Researcher: What surface does the binder cover on this ribosomal-protein-alanine N-acetyltransferase from unclassified Syntrophobacteraceae?

The target is: MSSLRGPGALSVIPMTSADLPEVMAIELECHVEPWHEQFFLDELDKDHSRILVARDPNAGPELLGYICCWFVAGEVQVFNLAVPVAQRHRGIGRTLLLTALGEGYGRGARIALLEVRRGNAVAQALYSSLGFKPVGTRPNYYGTPAEPAVLMELEMTKSWKSRWLTSPQAVTDKEA

The starting minibinder is: MSFEELEEQVRLLREEVAEYEGEDAELEEALRALDAAEDEEELRAAFRELVRAYNRARRERGRR

The two are predicted to dock like this:
């Protein structure tokens, strides 16, 4: 019997250096301006930084995506979220994001922040579906190609937490 | 988060940012706002902008 696996079956855990080759492969696939691998290694040494990786323990050892964020000043700042094309539309990005936001909430964060290319409608739709709202723009934020960023913010209220962090249904909605 | 914890995070980030000083106008503006902050609300807002500007600057340097 072939069965579908929902987002709730994913393992989302902190990256280790052993994950680096697979993280780099995804970074090179997903980003026009990929980070060098030393950048990821430097992030692993920062106490306020968190890189989470997703895997399906029932399907094998393949890394399915990752998210990079900082937990600082009572806020979550998301600055990288990557899912390979072949793995998209399985809710992996949504699961990574909710896991990082949930960790931030547990650490006392009540606001999450990010920047996204103005032309990246898919990512903006994902963020909006979780309650992120545009709050401004930064012209010339991205350099290759030159493009403004949309700044988005999320207020993680008790209502938001109840809707997204305590319900398995919210995780299985598969909007990313 | 307490004001004391915020001040410590500000101090640590300023140390991390030091090698980028003078390289980015947005980063310099954020540092000026941080120095000018007169209360916790202003300090928190300035720190948020510093983190944003710093991650932008790191992204640019790290992609080279």
């Amino acid at each position: 019997m072939s069965s579908l696996r929902g987002p709730g079956a994913l393992s989302v855990i902190p990256m280790t250096s052993a994950d680096l080759p697979e993280v780099m492969a995804i970074e090179l696939e997903c980003h026009v301006e990929p980070w060098h691998e030393q950048f990821f290694l430097d992030e692993l040494d920062k106490d306020h930084s968190r890189i989470l990786v997703a895997r399906d323990p029932n399907a094998g050892p393949e890394l399915l995506g990752y998210i990079c964020c900082w937990f600082v000043a009572g806020e979550v700042q998301v600055f990288n979220l990557a899912v390979p094309v072949a793995q998209r539309h399985r809710g992996i990005g949504r699961t990574l994001l909710l896991t990082a936001l949930g960790e931030g909430y547990g650490r006392g964060a009540r606001i999450a922040l990010l920047e996204v290319r103005r032309g990246n409608a898919v990512a903006q739709a994902l963020y909006s579906s979780l309650g992120f709202k545009p709050v401004g723009t930064r012209p010339n934020y991205y350099g290759t190609p030159a493009e403004p960023a949309v700044l988005m913010e999320l207020e993680m209220t008790k209502s938001w937490k109840s809707r997204w962090l305590t319900s398995p249904q919210a995780v299985t909605d598969k909007e990313a | 988060m307490s004001f004391e914890e915020l001040e410590e995070q500000v101090r640590l980030l300023r140390e991390e940012v030091a090698e980028y000083e003078g390289e980015d106008a947005e980063l310099e503006e954020a540092l000026r706002a941080l120095d000018a902050a007169e209360d916790e609300e202003e300090l928190r807002a300035a720190f948020r902008e510093l983190v944003r500007a710093y991650n932008r600057a790191r992204r640019e340097r790290g992609r080279r």

Modeller: It covers strands bearing the target's Trp70, Val72 and Glu75, along with neighbouring loops and a helix. The binder approaches mainly with its third helix, flanked by its first. All structures and outcomes here are computed, not measured, and may be mistaken.

Researcher: The first step is E5L. What does the binder's Glu5 touch?

Modeller: It sits in the first helix with no lasting target contact. The design ranks about the same. Leucine finds no partner either, so the starting design remains the template.

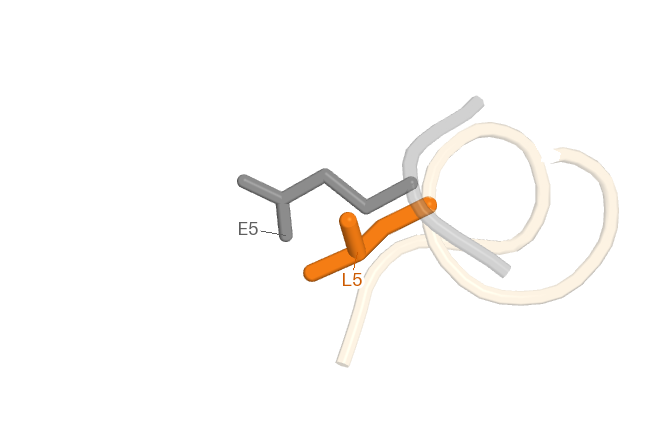
E5L, with no target residue close enough to draw; close-ups show old side chains in gray, new ones in orange and target residues in blue. Throughout, dashed lines are the polar contacts of just the one model drawn; only those that persist from model to model count as bonds in the text.

Researcher: What about R59K, in the third helix?

Modeller: Arg59 lies against the target's Trp35 and hydrogen-bonds to the backbone of Phe79. The ranking hardly moves. Lysine keeps the tryptophan contact without the hydrogen bond, suggesting that bond is dispensable. The template stays.

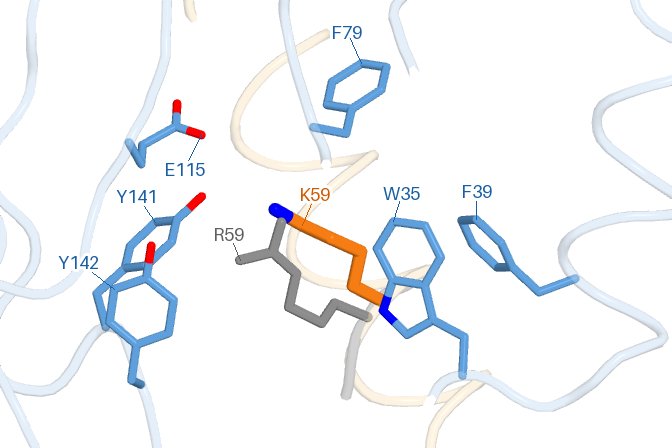
R59K beside the target's Trp35, Phe39 and Phe79.

Researcher: And E16Q/R58H?

Modeller: The binder's Glu16 and Arg58 form salt bridges with the target's Lys46 and Glu43, respectively. This pair ranks worse and is dropped. The model cannot place the binder reliably, so new contacts are unknown. Lost charge pairing is a plausible cause, but neither substitution is isolated.

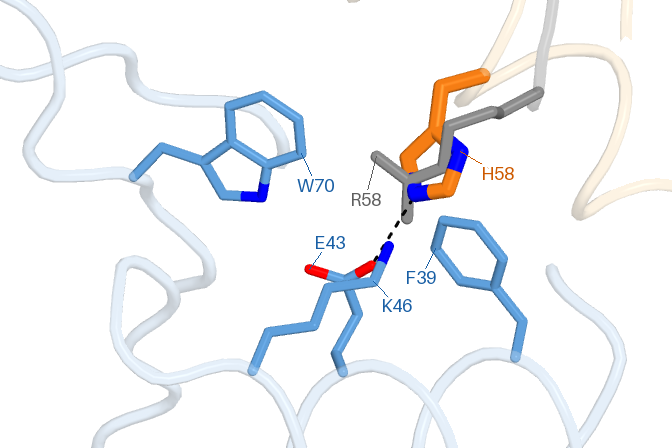
R58H near the target's Phe39, Glu43 and Lys46.

Researcher: What happens with F47I/R48L, both in the third helix?

Modeller: Phe47 rests on the target's Val72 and Ala73, while Arg48 leans on Leu113 and forms a salt bridge with Glu75. The design is about as likely to bind, by the model. Ile47 retains Ala73, and Leu48 touches Ala73 and Glu75. A new hydrogen bond from the binder's Gln9 to the target's Phe71 backbone may offset the losses. Neither substitution is kept.

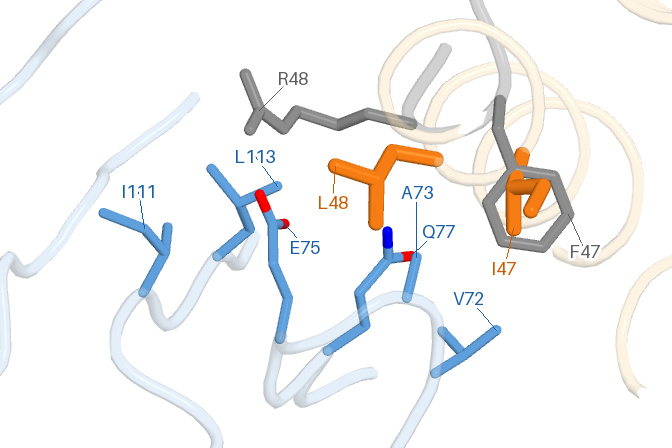
F47I/R48L with the target's Val72, Ala73, Glu75 and Leu113.

Researcher: How does Q9G fare?

Modeller: Gln9, in the first helix, contacts the target's Val72 and hydrogen-bonds to the Ala73 backbone. The design ranks far better and becomes the template. Glycine only grazes those residues, but the binder's Glu16 now lies against the target's Lys46 and Trp70, and its Arg52 gains a backbone hydrogen bond with Tyr141. Some other Trp70 contacts disappear. Glycine usually destabilizes helices, yet removing a side chain here may let the binder settle more comfortably.

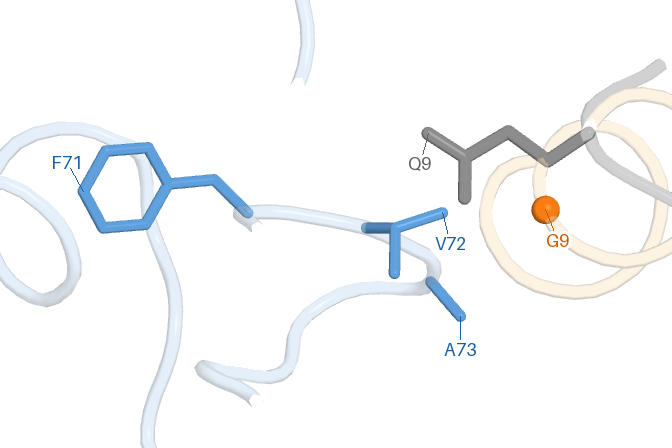
Q9G facing the target's Phe71, Val72 and Ala73.

Researcher: Next is R44Q/R56Y, in the third helix.

Modeller: In the template, Arg44 brushes the target's Ala73 and Glu75, and Arg56 lies against Tyr141. The result ranks far worse and is discarded. Gln44 hydrogen-bonds to Glu75 and the Ala73 backbone, and Tyr56 still meets Tyr141, so these contacts don't explain the drop.

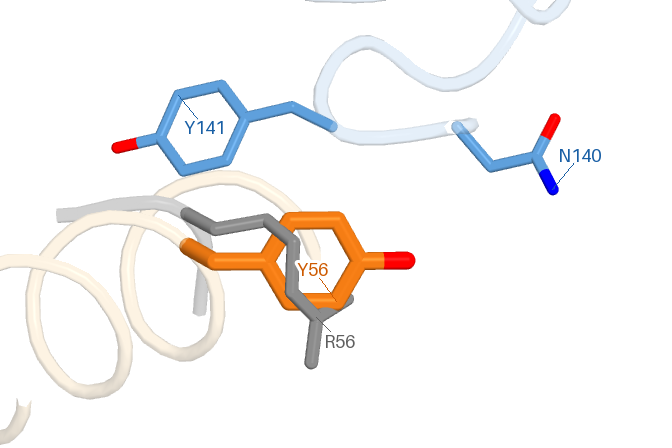
R56Y beside the target's Asn140 and Tyr141.

Researcher: What does R48K do?

Modeller: Arg48 still touches the target's Leu113 and pairs with Glu75. With lysine, the design is far less likely to bind, by the model, so arginine stays. Lys48 keeps Leu113 but trades Glu75 for a salt bridge with Glu153. Positive charge alone seems insufficient on this template; arginine's reach and broad, flat tip may suit the site better.

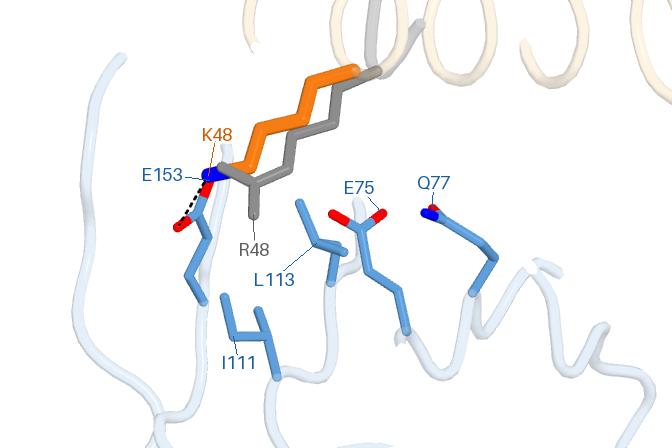
R48K among the target's Glu75, Leu113 and Glu153.

Researcher: And E5D/R48V?

Modeller: The binder's Glu5 now skims the target's Ala73 and Gly74, while Arg48 holds Glu75 and Leu113. This step ranks worse and is set aside. Asp5 just reaches Ala73, and Val48 keeps only Leu113. The missing salt bridge may contribute, though both new residues are also poorer helix formers.

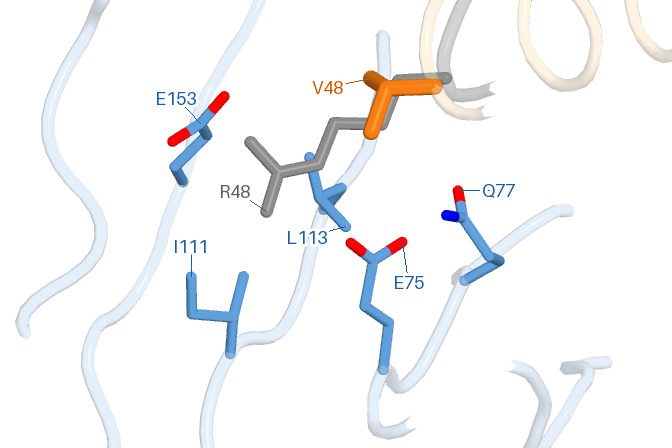
R48V near the target's Glu75, Leu113 and Glu153.

Researcher: What about E19P, in the first helix?

Modeller: Glu19 has no regular partner on the target. The ranking is essentially unchanged, as is the template. Proline makes no contact either. It often disrupts helices, but seems tolerated at this spot away from the interface.

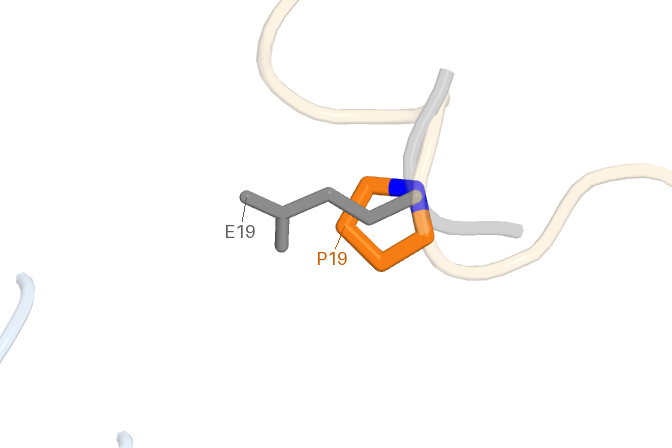
E19P, with no target residue near enough to appear.

Researcher: How does L12N/R48L turn out?

Modeller: Leu12, in the first helix, lightly touches the target's His48 and Val72; the binder's Arg48 engages Glu75 and Leu113. The pair ranks far worse and is not kept. The binder shifts: Asn12 loses contact, Leu48 touches only Glu75, and the first helix gives up contacts with the target's Trp70 and Lys46. Since R48L was tolerated in another setting, the polar Asn12 may share the blame.

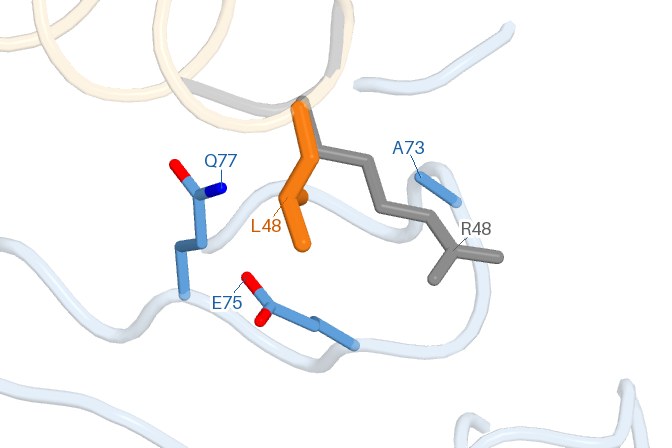
R48L near the target's Ala73, Glu75 and Gln77, with the old binder superimposed on the new pose.

Researcher: Next comes E26D/R63N.

Modeller: Glu26, in the second helix, forms a salt bridge with the target's Arg138. Arg63, in the binder's tail, pairs with Glu33 and hydrogen-bonds to Thr144. The design ranks level with the template, which stays. Neither replacement holds on to the target, suggesting these peripheral polar contacts add little.

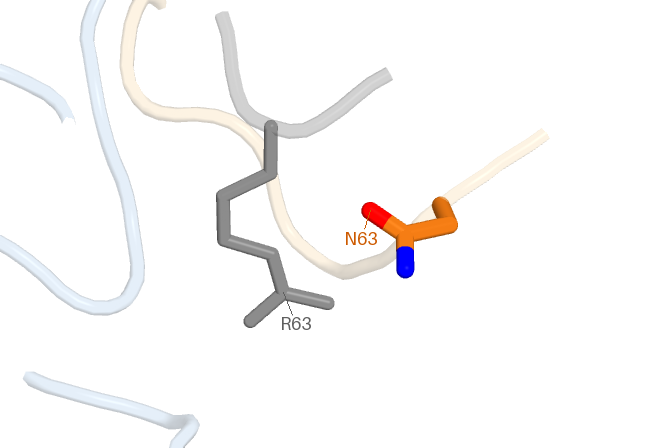
R63N, with the old binder overlaid on the new pose and no target residue within drawing range.

Researcher: What about R44L/R48L?

Modeller: The binder's Arg44 is at the fringe of the target's Ala73 and Glu75, and Arg48 contacts Glu75 and Leu113. By the model, binding becomes far less likely, so both arginines stay. Leu44 scarcely reaches Glu75, and Leu48 touches only Leu113. This probably leaves an acidic patch covered without a compensating charge.

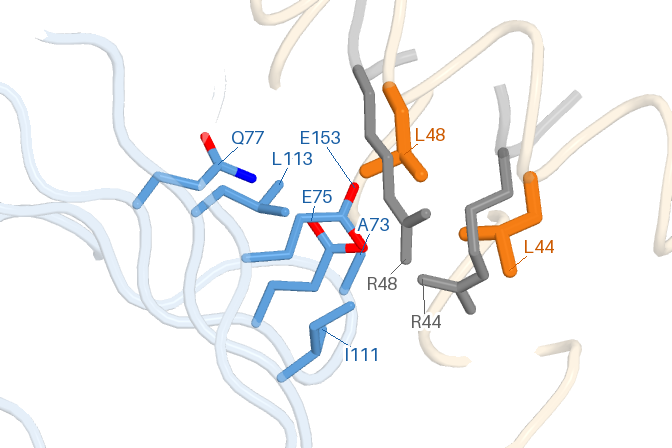
R44L/R48L facing the target's Ala73, Glu75, Leu113 and Glu153.

Researcher: And R56E/G62L?

Modeller: Arg56 rests against the target's Tyr141, and Gly62, ending the third helix, only grazes Pro34, His36 and Phe39. This design ranks better and takes over as the template. Glu56 makes no lasting contact, while Leu62 nestles against His36, Gln38 and Phe39. The binder's Arg48 also gains a salt bridge with Glu153, and its Val51 and Asn55 regain Trp70. Leucine covering an aromatic patch is a plausible benefit, but the substitutions cannot be credited separately.

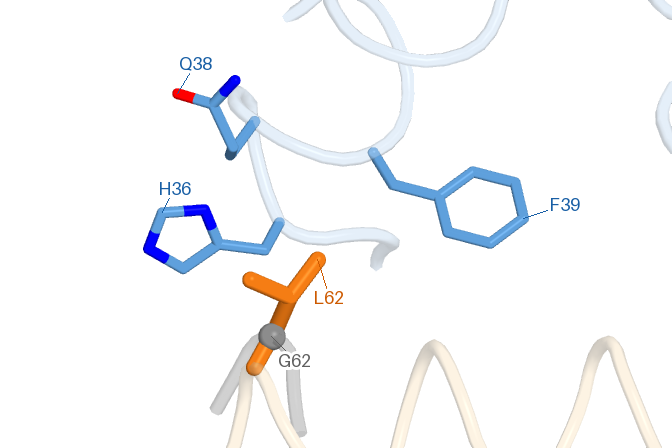
G62L against the target's His36, Gln38 and Phe39, with the old binder superimposed on the new pose.

Researcher: What happens with E5L/R59L?

Modeller: The binder's Glu5 now lies against the target's Ala73 and Gly74, and its Arg59 against Trp35 and Phe39. The model rates the design more likely to bind, making it the new template. Both leucines keep those partners, and the binder's Glu16 gains the target's His48. Nonpolar side chains probably suit these uncharged surfaces. E5L alone made no difference earlier, but that position was then out of contact, so either substitution could matter.

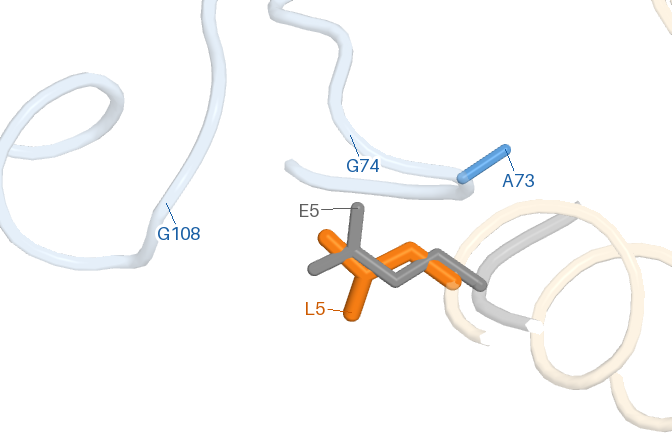
E5L beside the target's Ala73, Gly74 and Gly108.

Researcher: How about E49Y/R52W, in the third helix?

Modeller: Glu49 forms a salt bridge with the target's Arg138. Arg52 touches Tyr141 and also Arg138, despite their like charges. There is no real change in rank, and the template stands. Tyr49 just brushes Arg138, while Trp52 lies against Tyr141 and hydrogen-bonds to it. Losing an attraction and a repulsion together may even out.

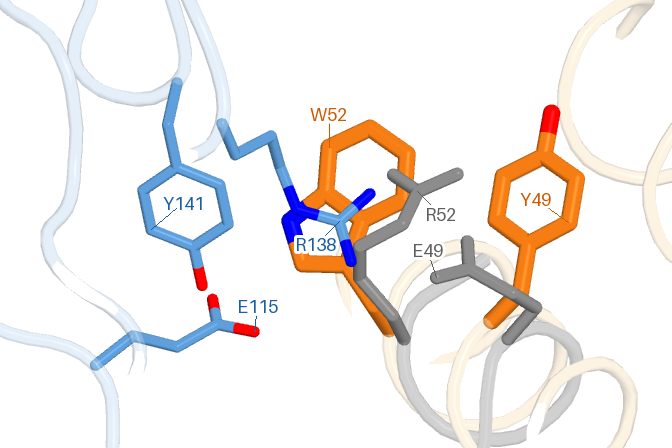
E49Y/R52W near the target's Glu115, Arg138 and Tyr141.

Researcher: What does R48A do?

Modeller: The binder's Arg48 now pairs with both Glu75 and Glu153 on the target and rests on Leu113. Alanine ranks worse and is not adopted. It reaches none of them, which suggests the long, charged side chain contributes in this template.

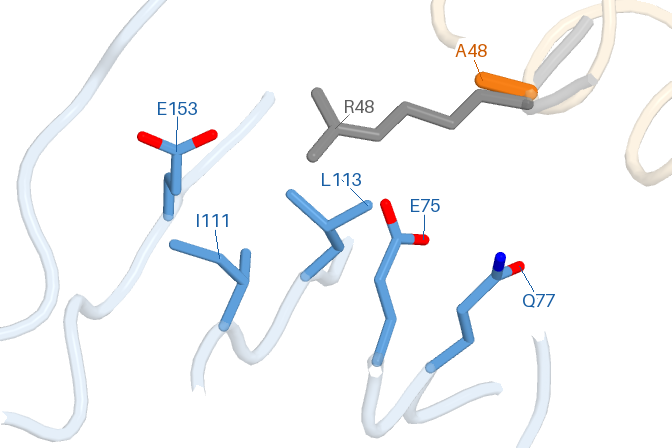
R48A opposite the target's Glu75, Leu113 and Glu153.

Researcher: And E16L/F47M?

Modeller: The binder's Glu16 pairs with the target's Lys46 and touches His48; its Phe47 covers Val72 and Ala73. The ranking holds steady, so the template is retained. Leu16 contacts His48 and Trp70, perhaps replacing the salt bridge with nonpolar contact, while Met47 keeps only Ala73.

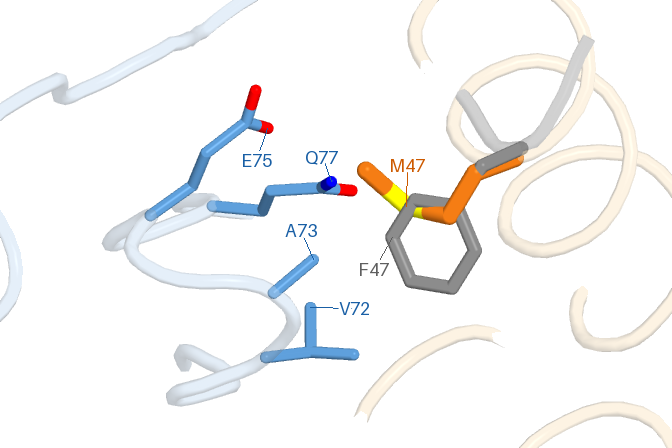
F47M beside the target's Val72, Ala73 and Glu75.

Researcher: Which design is best overall?

Modeller: The one carrying E5L/Q9G/R56E/G62L/R59L. It ranks far better than the start, and its predicted interface is confident.

Its sequence is: MSFELLEEGVRLLREEVAEYEGEDAELEEALRALDAAEDEEELRAAFRELVRAYNEARLERLRR

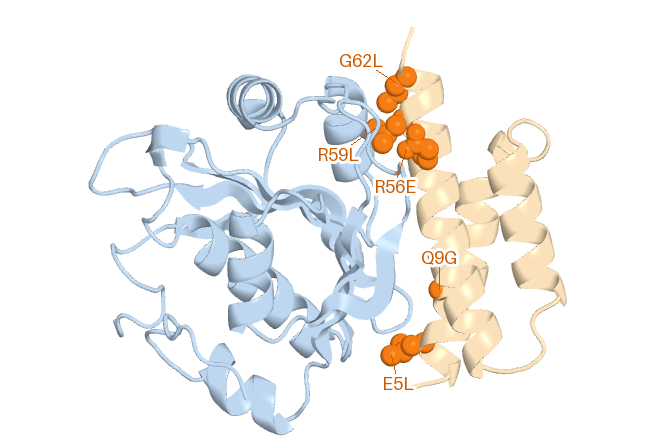
The final complex, with the target in pale blue, the binder in pale orange and side chains that differ from the start as orange spheres.

Researcher: So what does this target want from a binder?

Modeller: The predictions favor nonpolar coverage around a charged anchor. The anchor is the binder's Arg48, spanning the target's Glu75, Glu153 and Leu113, with Arg44 nearby. The binder's Leu13, Val51 and Tyr54 cover the target's Trp70, and position 47 accepts several hydrophobic side chains against Ala73. Glycine is favored over glutamine at position 9. Leucines at 5, 59 and 62, each introduced in a pair, suit the target's Ala73 loop and its aromatic patch around Trp35 and Phe39.

The model argues against replacing Arg48, even with lysine; leucine was tolerated only alongside F47I on the starting design. Paired results also counsel against replacing Arg44, making Leu12 polar, or removing the charges at 16 and 58 together. The binder's peripheral salt bridges from positions 26 and 63 appear optional.